# A minibinder against a Pseudomonas phosphoribosyltransferase-like protein

The starting design was a minibinder of 67 residues that laid its first strand alongside a strand of its target, a phosphoribosyltransferase-like protein from Pseudomonas. All structures and binding effects described here were inferred by computation, not observed.

Target sequence: GQNNIILVDDFIGSGQTVLGRIKTIKAQFDGSNITDYTIRVKALSSTQAGLDNLIASGVHVTAQKIIKKGIDDFYDAPTAAEHRARMLAIESLLSPRYISGGEEREMPSLGYNGAQAVYCRENANTPNSVFPVFWWPFKADGAERKVVLVRAMGDA

Starting design: QRRRISLERAQKEYFPGFSLEDFLEFLDVDPTSNDRYYIFFLFGDFLLLFRADKDGISYVAVYPVRR

Predicted starting complex, target first:
């Protein structure tokens, strides 16, 4: 029989974490002289960009739900541009950078790689693909702000 | 030796409201096949590994994952 490797994730943003996990899994199986295997990825949710990235990398992937861009996928181009401008104006009230553990983290405008995600799961860390207005903890003047969604900033 | 119950807890965490049968169908796992299935779950800061085959489904290992 075949060796089937199935990687399960709750949310695929850019797909980079998945690609890293696949590399590690392949190294483990190859190191154990198990070379007759397939790998596929199953996700509860994903951005379309994340799926496209994984498919382009040769990964067999499916997701139960596609998380659309919260602006661009719901409005025509002129209206989307207006809403993006309003969101950028809101983001200007947030700090543009945050230092954590000696590393500088840039606020990911409109979500990491512009993903424009609106996503949460109870008791789960917020992906950085989500609009930072919901989770970025600092105002432009450096003051802390109350956030709707929580992200461990070491994961930024 | 490994406990089946860990997969059921993982199923409830990832797919609440699914039966175990529906969960295995989502994963595209055929428990009657001679194939072996290695199922990796990203669960918080850990990667959980389960093995499934015609003899059953069992927990194998947990690995710490940083990012």
């Amino acid at each position: 029989g075949q060796n089937n490797i199935i990687l399960v994730d709750d949310f695929i943003g850019s797909g980079q974490t998945v690609l890293g996990r696949i590399k590690t899994i392949k190294a483990q199986f190859d190191g154990s002289n198990i070379t007759d295997y397939t790998i596929r990825v199953k996700a509860l949710s994903s951005t379309q960009a994340g799926l496209d990235n994984l498919i382009a990398s040769g990964v067999h992937v499916t997701a139960q739900k596609i998380i659309k861009k919260g602006i661009d996928d719901f409005y025509d181009a002129p209206t989307a541009a207006e809403h993006r401008a309003r969101m950028l104006a809101i983001e200007s009230l947030l700090s543009p950078r945050y230092i954590s553990g000696g590393e500088e983290r840039e606020m990911p405008s409109l979500g990491y790689n512009g993903a424009q995600a609106v996503y949460c799961r109870e008791n789960a860390n917020t992906p950085n693909s989500v609009f930072p207005v919901f989770w970025w903890p600092f105002k432009a003047d450096g003051a802390e702000r109350k956030v709707v969604l929580v992200r461990a900033m070491g994961d930024a | 030796q490994r406990r089946r119950i860990s997969l059921e807890r993982a199923q409830k965490e990832y797919f609440p409201g699914f039966s175990l049968e529906d969960f295995l169908e989502f994963l595209d796992v055929d428990p009657t096949s001679n194939d072996r299935y290695y199922i990796f779950f990203l669960f918080g800061d850990f990667l959980l590994l389960f093995r499934a085959d015609k003899d059953g489904i069992s927990y194998v290992a947990v690995y710490p994952v940083r990012r």

Backbone hydrogen bonds tied binder residues 36, 38, 40 and 42 to the target's Gln2, Asn4, Ile6 and Val8. Side chains covered both faces of this pairing. On one, the binder's Tyr38 and Phe40 met a largely hydrophobic patch that included the target's Ile5 and Phe29. On the other, the binder's Tyr37, Ile39 and Phe41 lay against the target's Asn4, Ile6 and Val8, respectively. The binder's second helix and the loop after it reached a further target strand, around Arg40 and Lys42.

Each round made one change to the working design, the best up to that point, and was judged against it.

## The two ends of the paired strand

Round 1 introduced D35E, and predicted affinity fell. In the loop just before the binder's strand, Asp35 had rested on the target's Gln2 and hydrogen-bonded to its backbone and to Asn4. Glutamate kept the charge but added a methylene, which may have carried the carboxylate past these partners. The variant could not be placed on the target with confidence, so that explanation remained tentative.

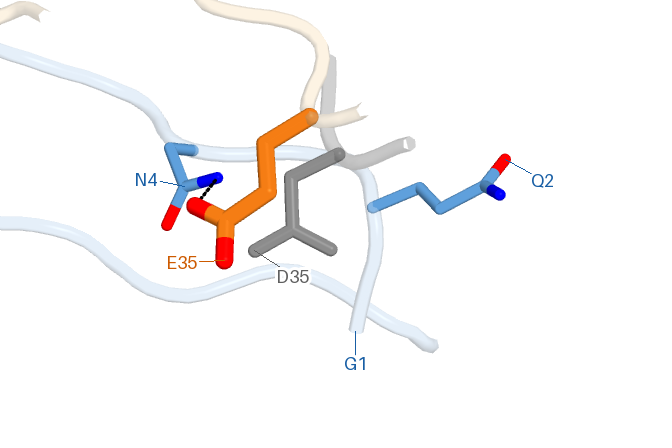
D35E beside the target's Gly1, Gln2 and Asn4, with the old side chain in gray, the new one in orange and target residues in blue. Each close-up shows one of several predicted models, with close polar atoms joined by dashes; the discussion ignores those that don't recur across predictions.

D35P, in round 2, brought a large predicted loss. Again no reliable bound arrangement emerged. Proline has no carboxylate to offer the target's Gln2 and Asn4, and its ring restricts the backbone. Together, the two substitutions suggested that this loop needed a short polar side chain, and Asp35 stayed.

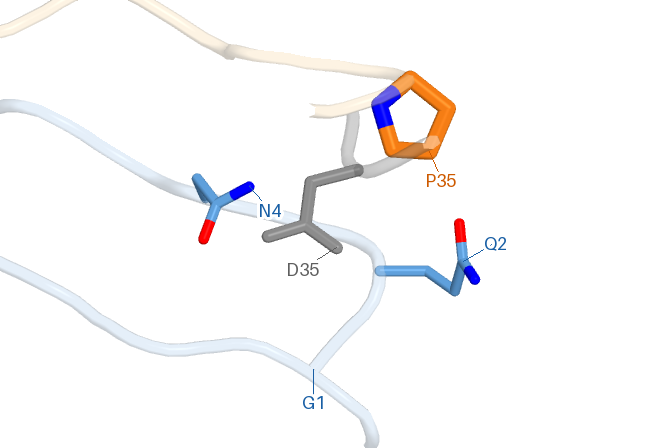
D35P near the target's Gly1, Gln2 and Asn4.

With L42P in round 3, predicted affinity rose. At the far end of the binder's strand, Leu42 had made a backbone hydrogen bond with the target's Val8. Proline, which lacks an amide hydrogen, gave up that bond and instead packed against the target's Val8 and Arg21, while the binder's Leu47 gained contact with the target's Ile25. Proline usually disrupts a strand, but at the end of the pairing the added packing apparently outweighed the cost. L42P entered the working design.

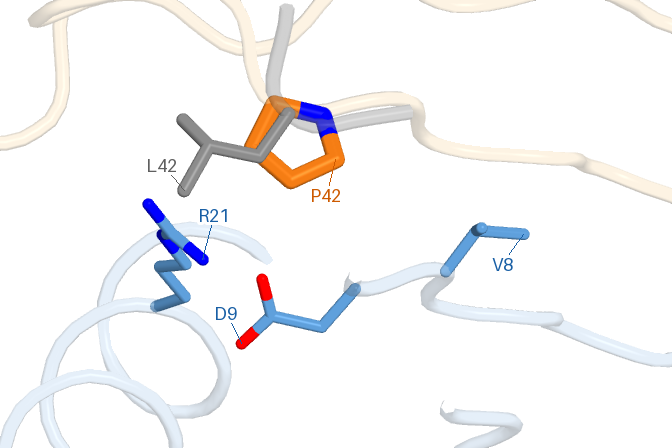
L42P with the target's Val8, Asp9 and Arg21.

## The second helix and its exit loop

Round 4 tested D28E and produced a predicted gain. Just past the binder's second helix, Asp28 had formed a salt bridge with the target's Arg40 and touched Lys42. Glu28 moved the salt bridge to Lys42 and made a backbone hydrogen bond with Arg40. Binder residues 13 and 26 also gained backbone hydrogen bonds, to the target's Arg121 and Lys42, and the binder's Leu27 reached the target's Val8. The longer acid may have let this whole region settle more closely. The change was kept alongside L42P.

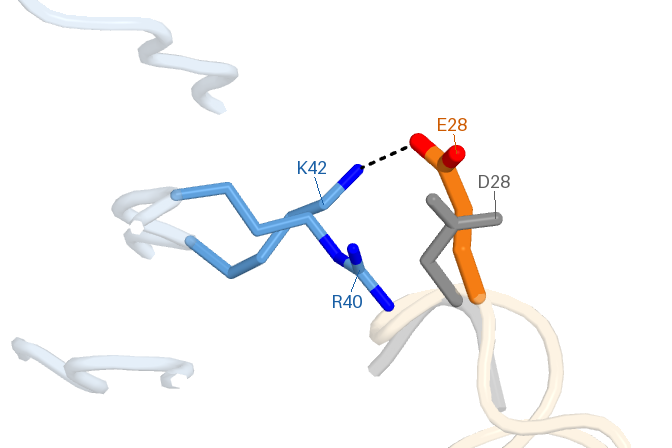
D28E with the target's Arg40 and Lys42.

Predicted affinity fell sharply in round 5, with F26D. From the binder's second helix, Phe26 had lain against the target's Lys42, Ala43 and Gln64, with a backbone hydrogen bond to Lys42. Aspartate only grazed Gln64, and the binder's Phe15 lost its hold on the target's Val8 and Leu44. Although an acid might seem a natural partner for lysine, this site appeared to need the broad nonpolar surface of the ring.

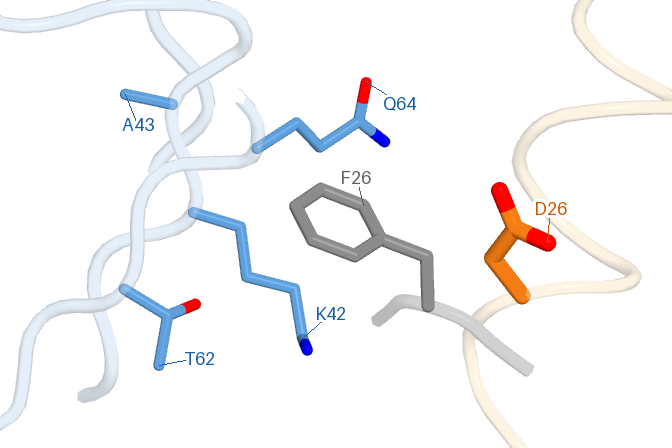
F26D among the target's Lys42, Ala43, Thr62 and Gln64.

## The hydrophobic patches flanking the pairing

F40L, in round 6, left predicted affinity about the same. In the middle of the binder's strand, Phe40 had touched the target's Ile5, Leu7, Ile25 and Phe29. Leucine retained Leu7, Ile25 and the backbone pairing, while the binder's Leu49 picked up contact with Phe29, perhaps compensating for the missing ring. With no clear advantage to the change, the working design kept Phe40.

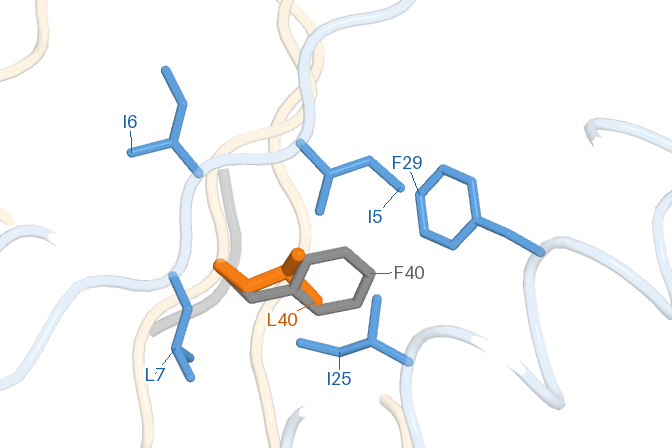
F40L against the target's Ile5, Ile6, Leu7, Ile25 and Phe29.

In round 7, L27W caused a large predicted loss. The binder's Leu27, on the second helix, had nestled among the target's Ile6, Val8 and Lys42 and made a backbone hydrogen bond to Arg40. Tryptophan merely brushed Val8, and the binder's Phe15 came away from the target's Val8 and Leu44. The indole was probably too bulky for the space and displaced the surrounding structure.

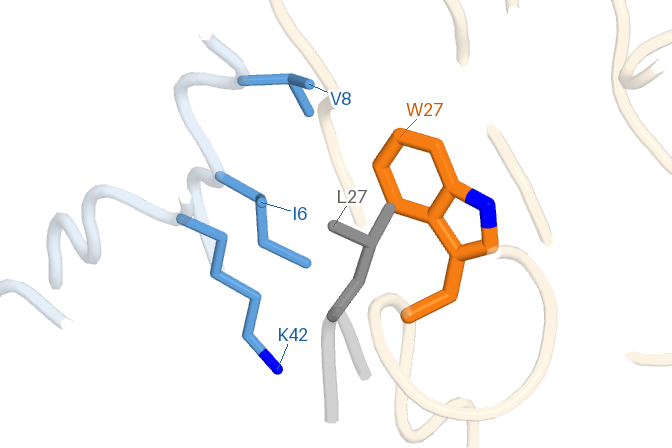
L27W with the target's Ile6, Val8 and Lys42.

Round 8 tried L27Y, and predicted affinity dropped steeply. Tyrosine packed against the target's Val8 but lost leucine's other partners, and the binder's Phe15 again lost its packing. New contacts elsewhere, including a salt bridge from the binder's Glu28 to the target's Arg40, suggested a shifted and less favorable fit.

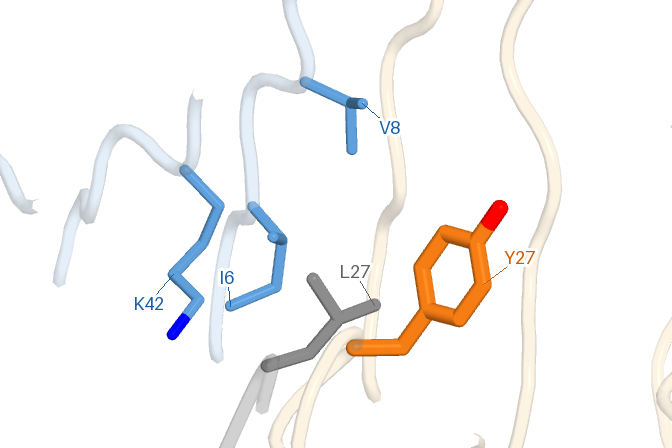
L27Y beside the target's Ile6, Val8 and Lys42.

A large predicted loss followed F26Q in round 9. Glutamine made only glancing contact with the target's Lys42 and Gln64 and none with Ala43, while the binder's Phe15 left the target's Val8. Since a neutral amide fared poorly, as aspartate had, the likelier problem was the missing hydrophobic ring rather than charge.

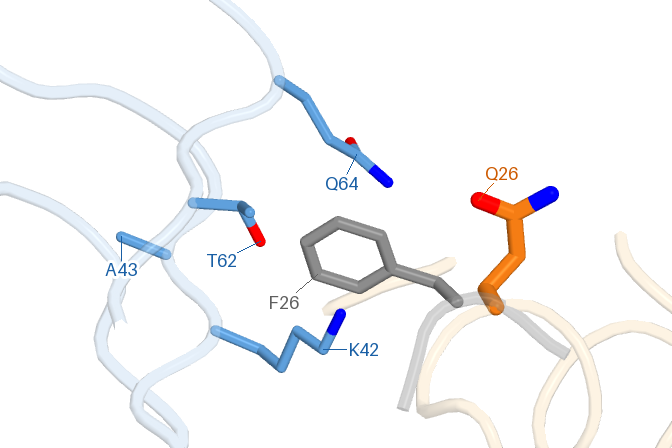
F26Q with the target's Lys42, Ala43, Thr62 and Gln64.

For L27F, in round 10, the predicted fall in affinity was large. Of leucine's partners on the target, phenylalanine kept only Val8, and the binder's Glu28 traded its backbone hydrogen bond to the target's Arg40 for a salt bridge. Tyrosine's hydroxyl therefore could not be the whole explanation for round 8. Even a purely nonpolar ring seemed to fit badly where a branched aliphatic chain had sat.

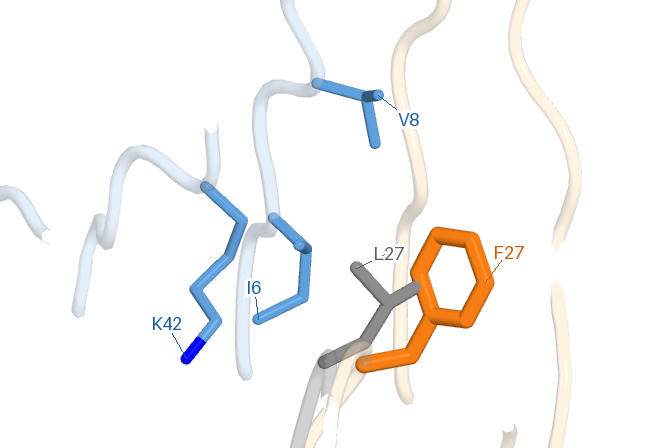
L27F next to the target's Ile6, Val8 and Lys42.

Round 11 made the change L27P, at a heavy cost in predicted affinity. The modelled complex was too uncertain for its contacts to be read. Proline may have distorted the binder's helix, and it would also lack leucine's reach toward the target's Ile6 and Val8.

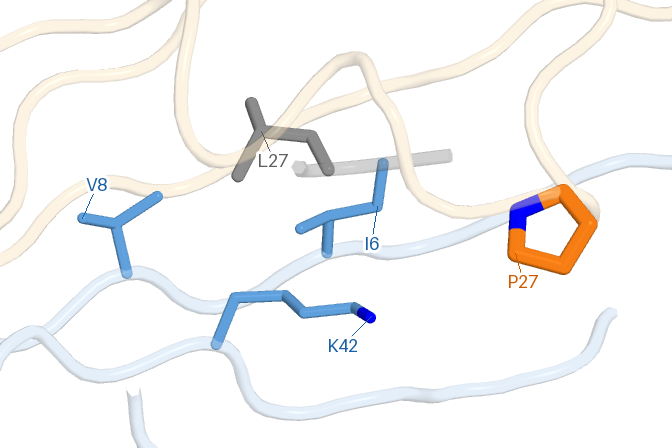
L27P, with the variant laid onto the earlier design's pose, near the target's Ile6, Val8 and Lys42.

## The strand and helix over the target's sheet

Predicted affinity was essentially unchanged by Y37W in round 12. On the binder's strand, tryptophan lay against the target's Asn4 just as tyrosine had, so the position evidently had room for a larger ring. Binder residues 26 to 28 lost their backbone hydrogen bonds to the target's Lys42 and Arg40, which suggested that those bonds were not decisive alone. Tyr37 was retained.

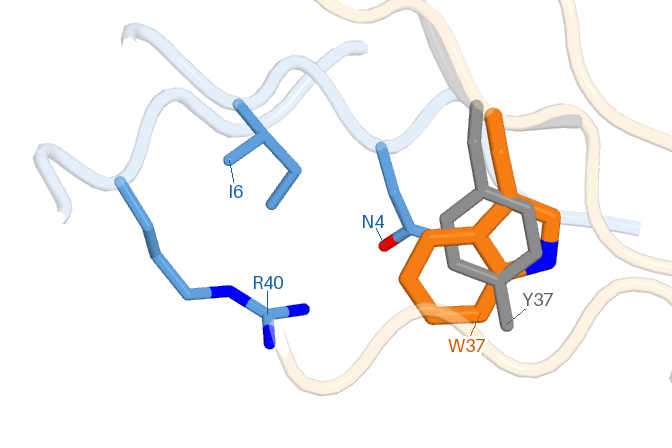
Y37W with the target's Asn4, Ile6 and Arg40.

L27Q, in round 13, gave a large predicted loss. Glutamine made no lasting contact with the target, and the binder's neighboring Phe26 lost both its packing on the target's Gln64 and its backbone bond to Lys42. Glutamine is close to leucine in size, but its polar amide is poorly suited to the target's Ile6 and Val8. Taken with the aromatics and proline, this implied that the site required both hydrophobicity and a particular shape.

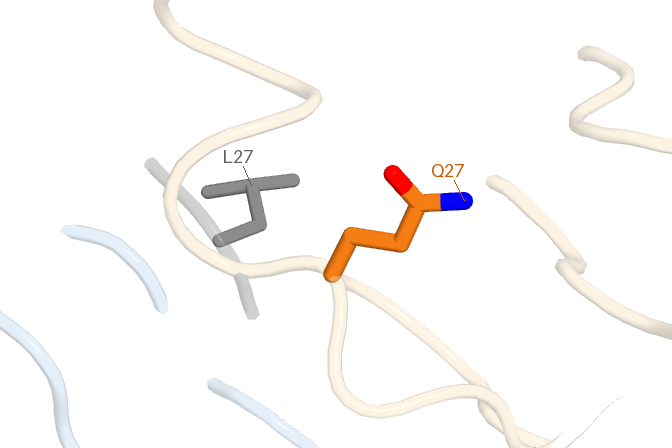
L27Q, with the old binder laid onto the new pose and no target residue close enough to be drawn.

Round 14 introduced Y38G, and predicted affinity went down. The binder's Tyr38 had covered the target's Asn3, Ile5 and Phe29. Glycine preserved the backbone hydrogen bonds with the target's Asn4 and Ile6 but lost all of that packing. The pairing alone thus seemed not to account for this position's value, although glycine's flexibility may also have weakened the strand.

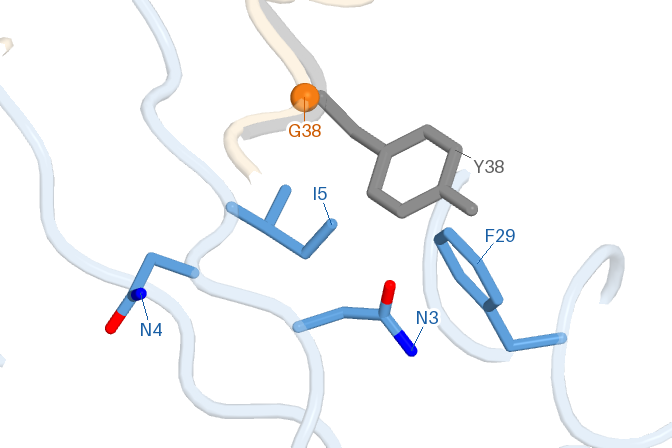
Y38G beside the target's Asn3, Asn4, Ile5 and Phe29.

## The loops and the margins of the interface

G17Q yielded a predicted gain in round 15. In the loop between the binder's helices, Gly17 had made no persistent contact, and glutamine only skimmed the target's Leu44. The binder's Tyr37 gained packing on the target's Ile6, while its Glu13 and Pro42 lost their respective contacts with the target's Arg121 and Arg21. These small shifts did not clearly explain the gain, though replacing glycine may have steadied the loop. G17Q joined L42P and D28E in the working design.

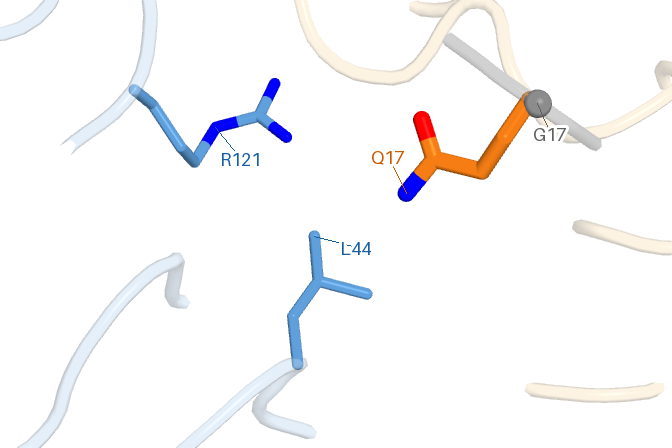
G17Q with the target's Leu44 and Arg121.

In round 16, Y37G lowered predicted affinity greatly. The binder's Tyr37 had by then been resting on both Asn4 and Ile6 of the target, and without it no trustworthy pose was obtained. Since tryptophan had been tolerated, the position probably needed a substantial side chain to cover this surface, to keep the strand in shape, or both.

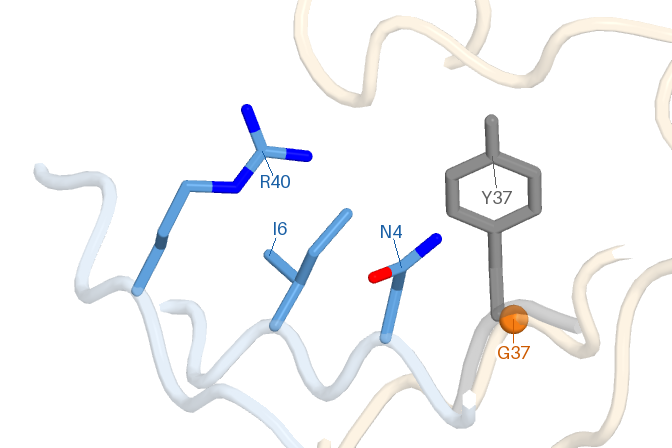
Y37G near the target's Asn4, Ile6 and Arg40.

Round 17 tested R67N, and predicted affinity held roughly steady. At the binder's C-terminus, Arg67 had leaned on the target's Asp155, whereas asparagine found no stable partner. That peripheral contact between two chain ends apparently contributed little. The working design kept Arg67.

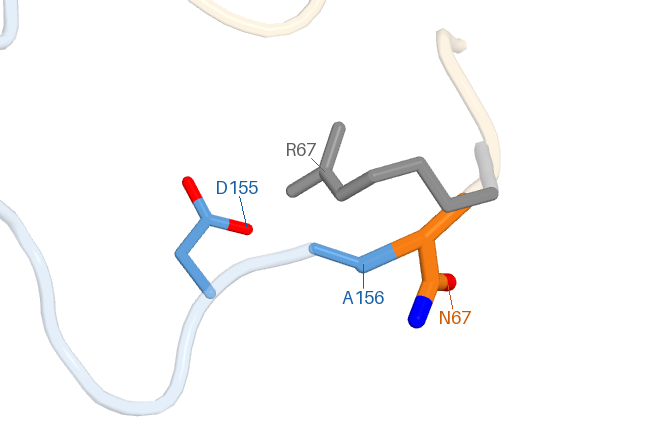
R67N with the target's Asp155 and Ala156.

## What the target asked of a binder

The best design carried G17Q+D28E+L42P. It showed a large predicted gain over the start, and its interface was modelled with confidence.

Final design: QRRRISLERAQKEYFPQFSLEDFLEFLEVDPTSNDRYYIFFPFGDFLLLFRADKDGISYVAVYPVRR

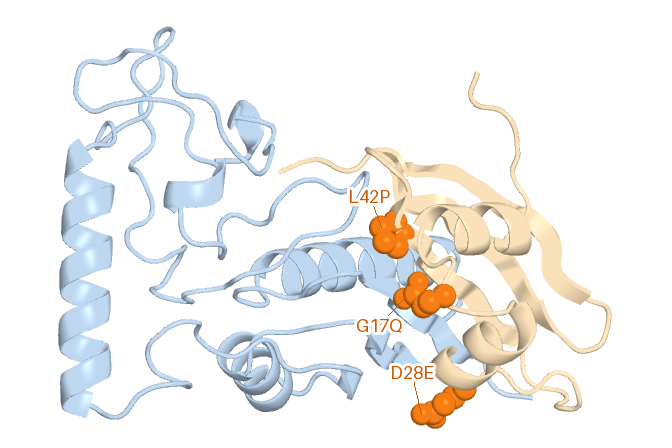
The whole final complex, with the target in pale blue, the binder in pale orange and the side chains that differ from the start as orange spheres.

The predictions favored a binder strand paired with the target's Gln2 to Val8 and well covered on both faces. That meant an aromatic side chain at binder position 37, tyrosine at 38 over the target's Ile5 and Phe29, and phenylalanine or leucine at 40 against the target's Leu7 and Ile25. Proline was favored at 42, where the strand ended.

The second helix supplied the other main anchor, with the binder's Phe26 spread over the target's Lys42, Ala43 and Gln64, and its Leu27 fitted against the target's Ile6 and Val8. In the binder's loops, the predictions preferred the short aspartate at 35, the longer glutamate at 28 beside the target's Lys42, and, for less clear reasons, glutamine over glycine at 17. The terminal arginine appeared dispensable.

The changes to avoid, on these predictions, were polar side chains at binder positions 26 and 27, aromatics or proline at 27, glutamate or proline at 35, and glycine at 37 or 38.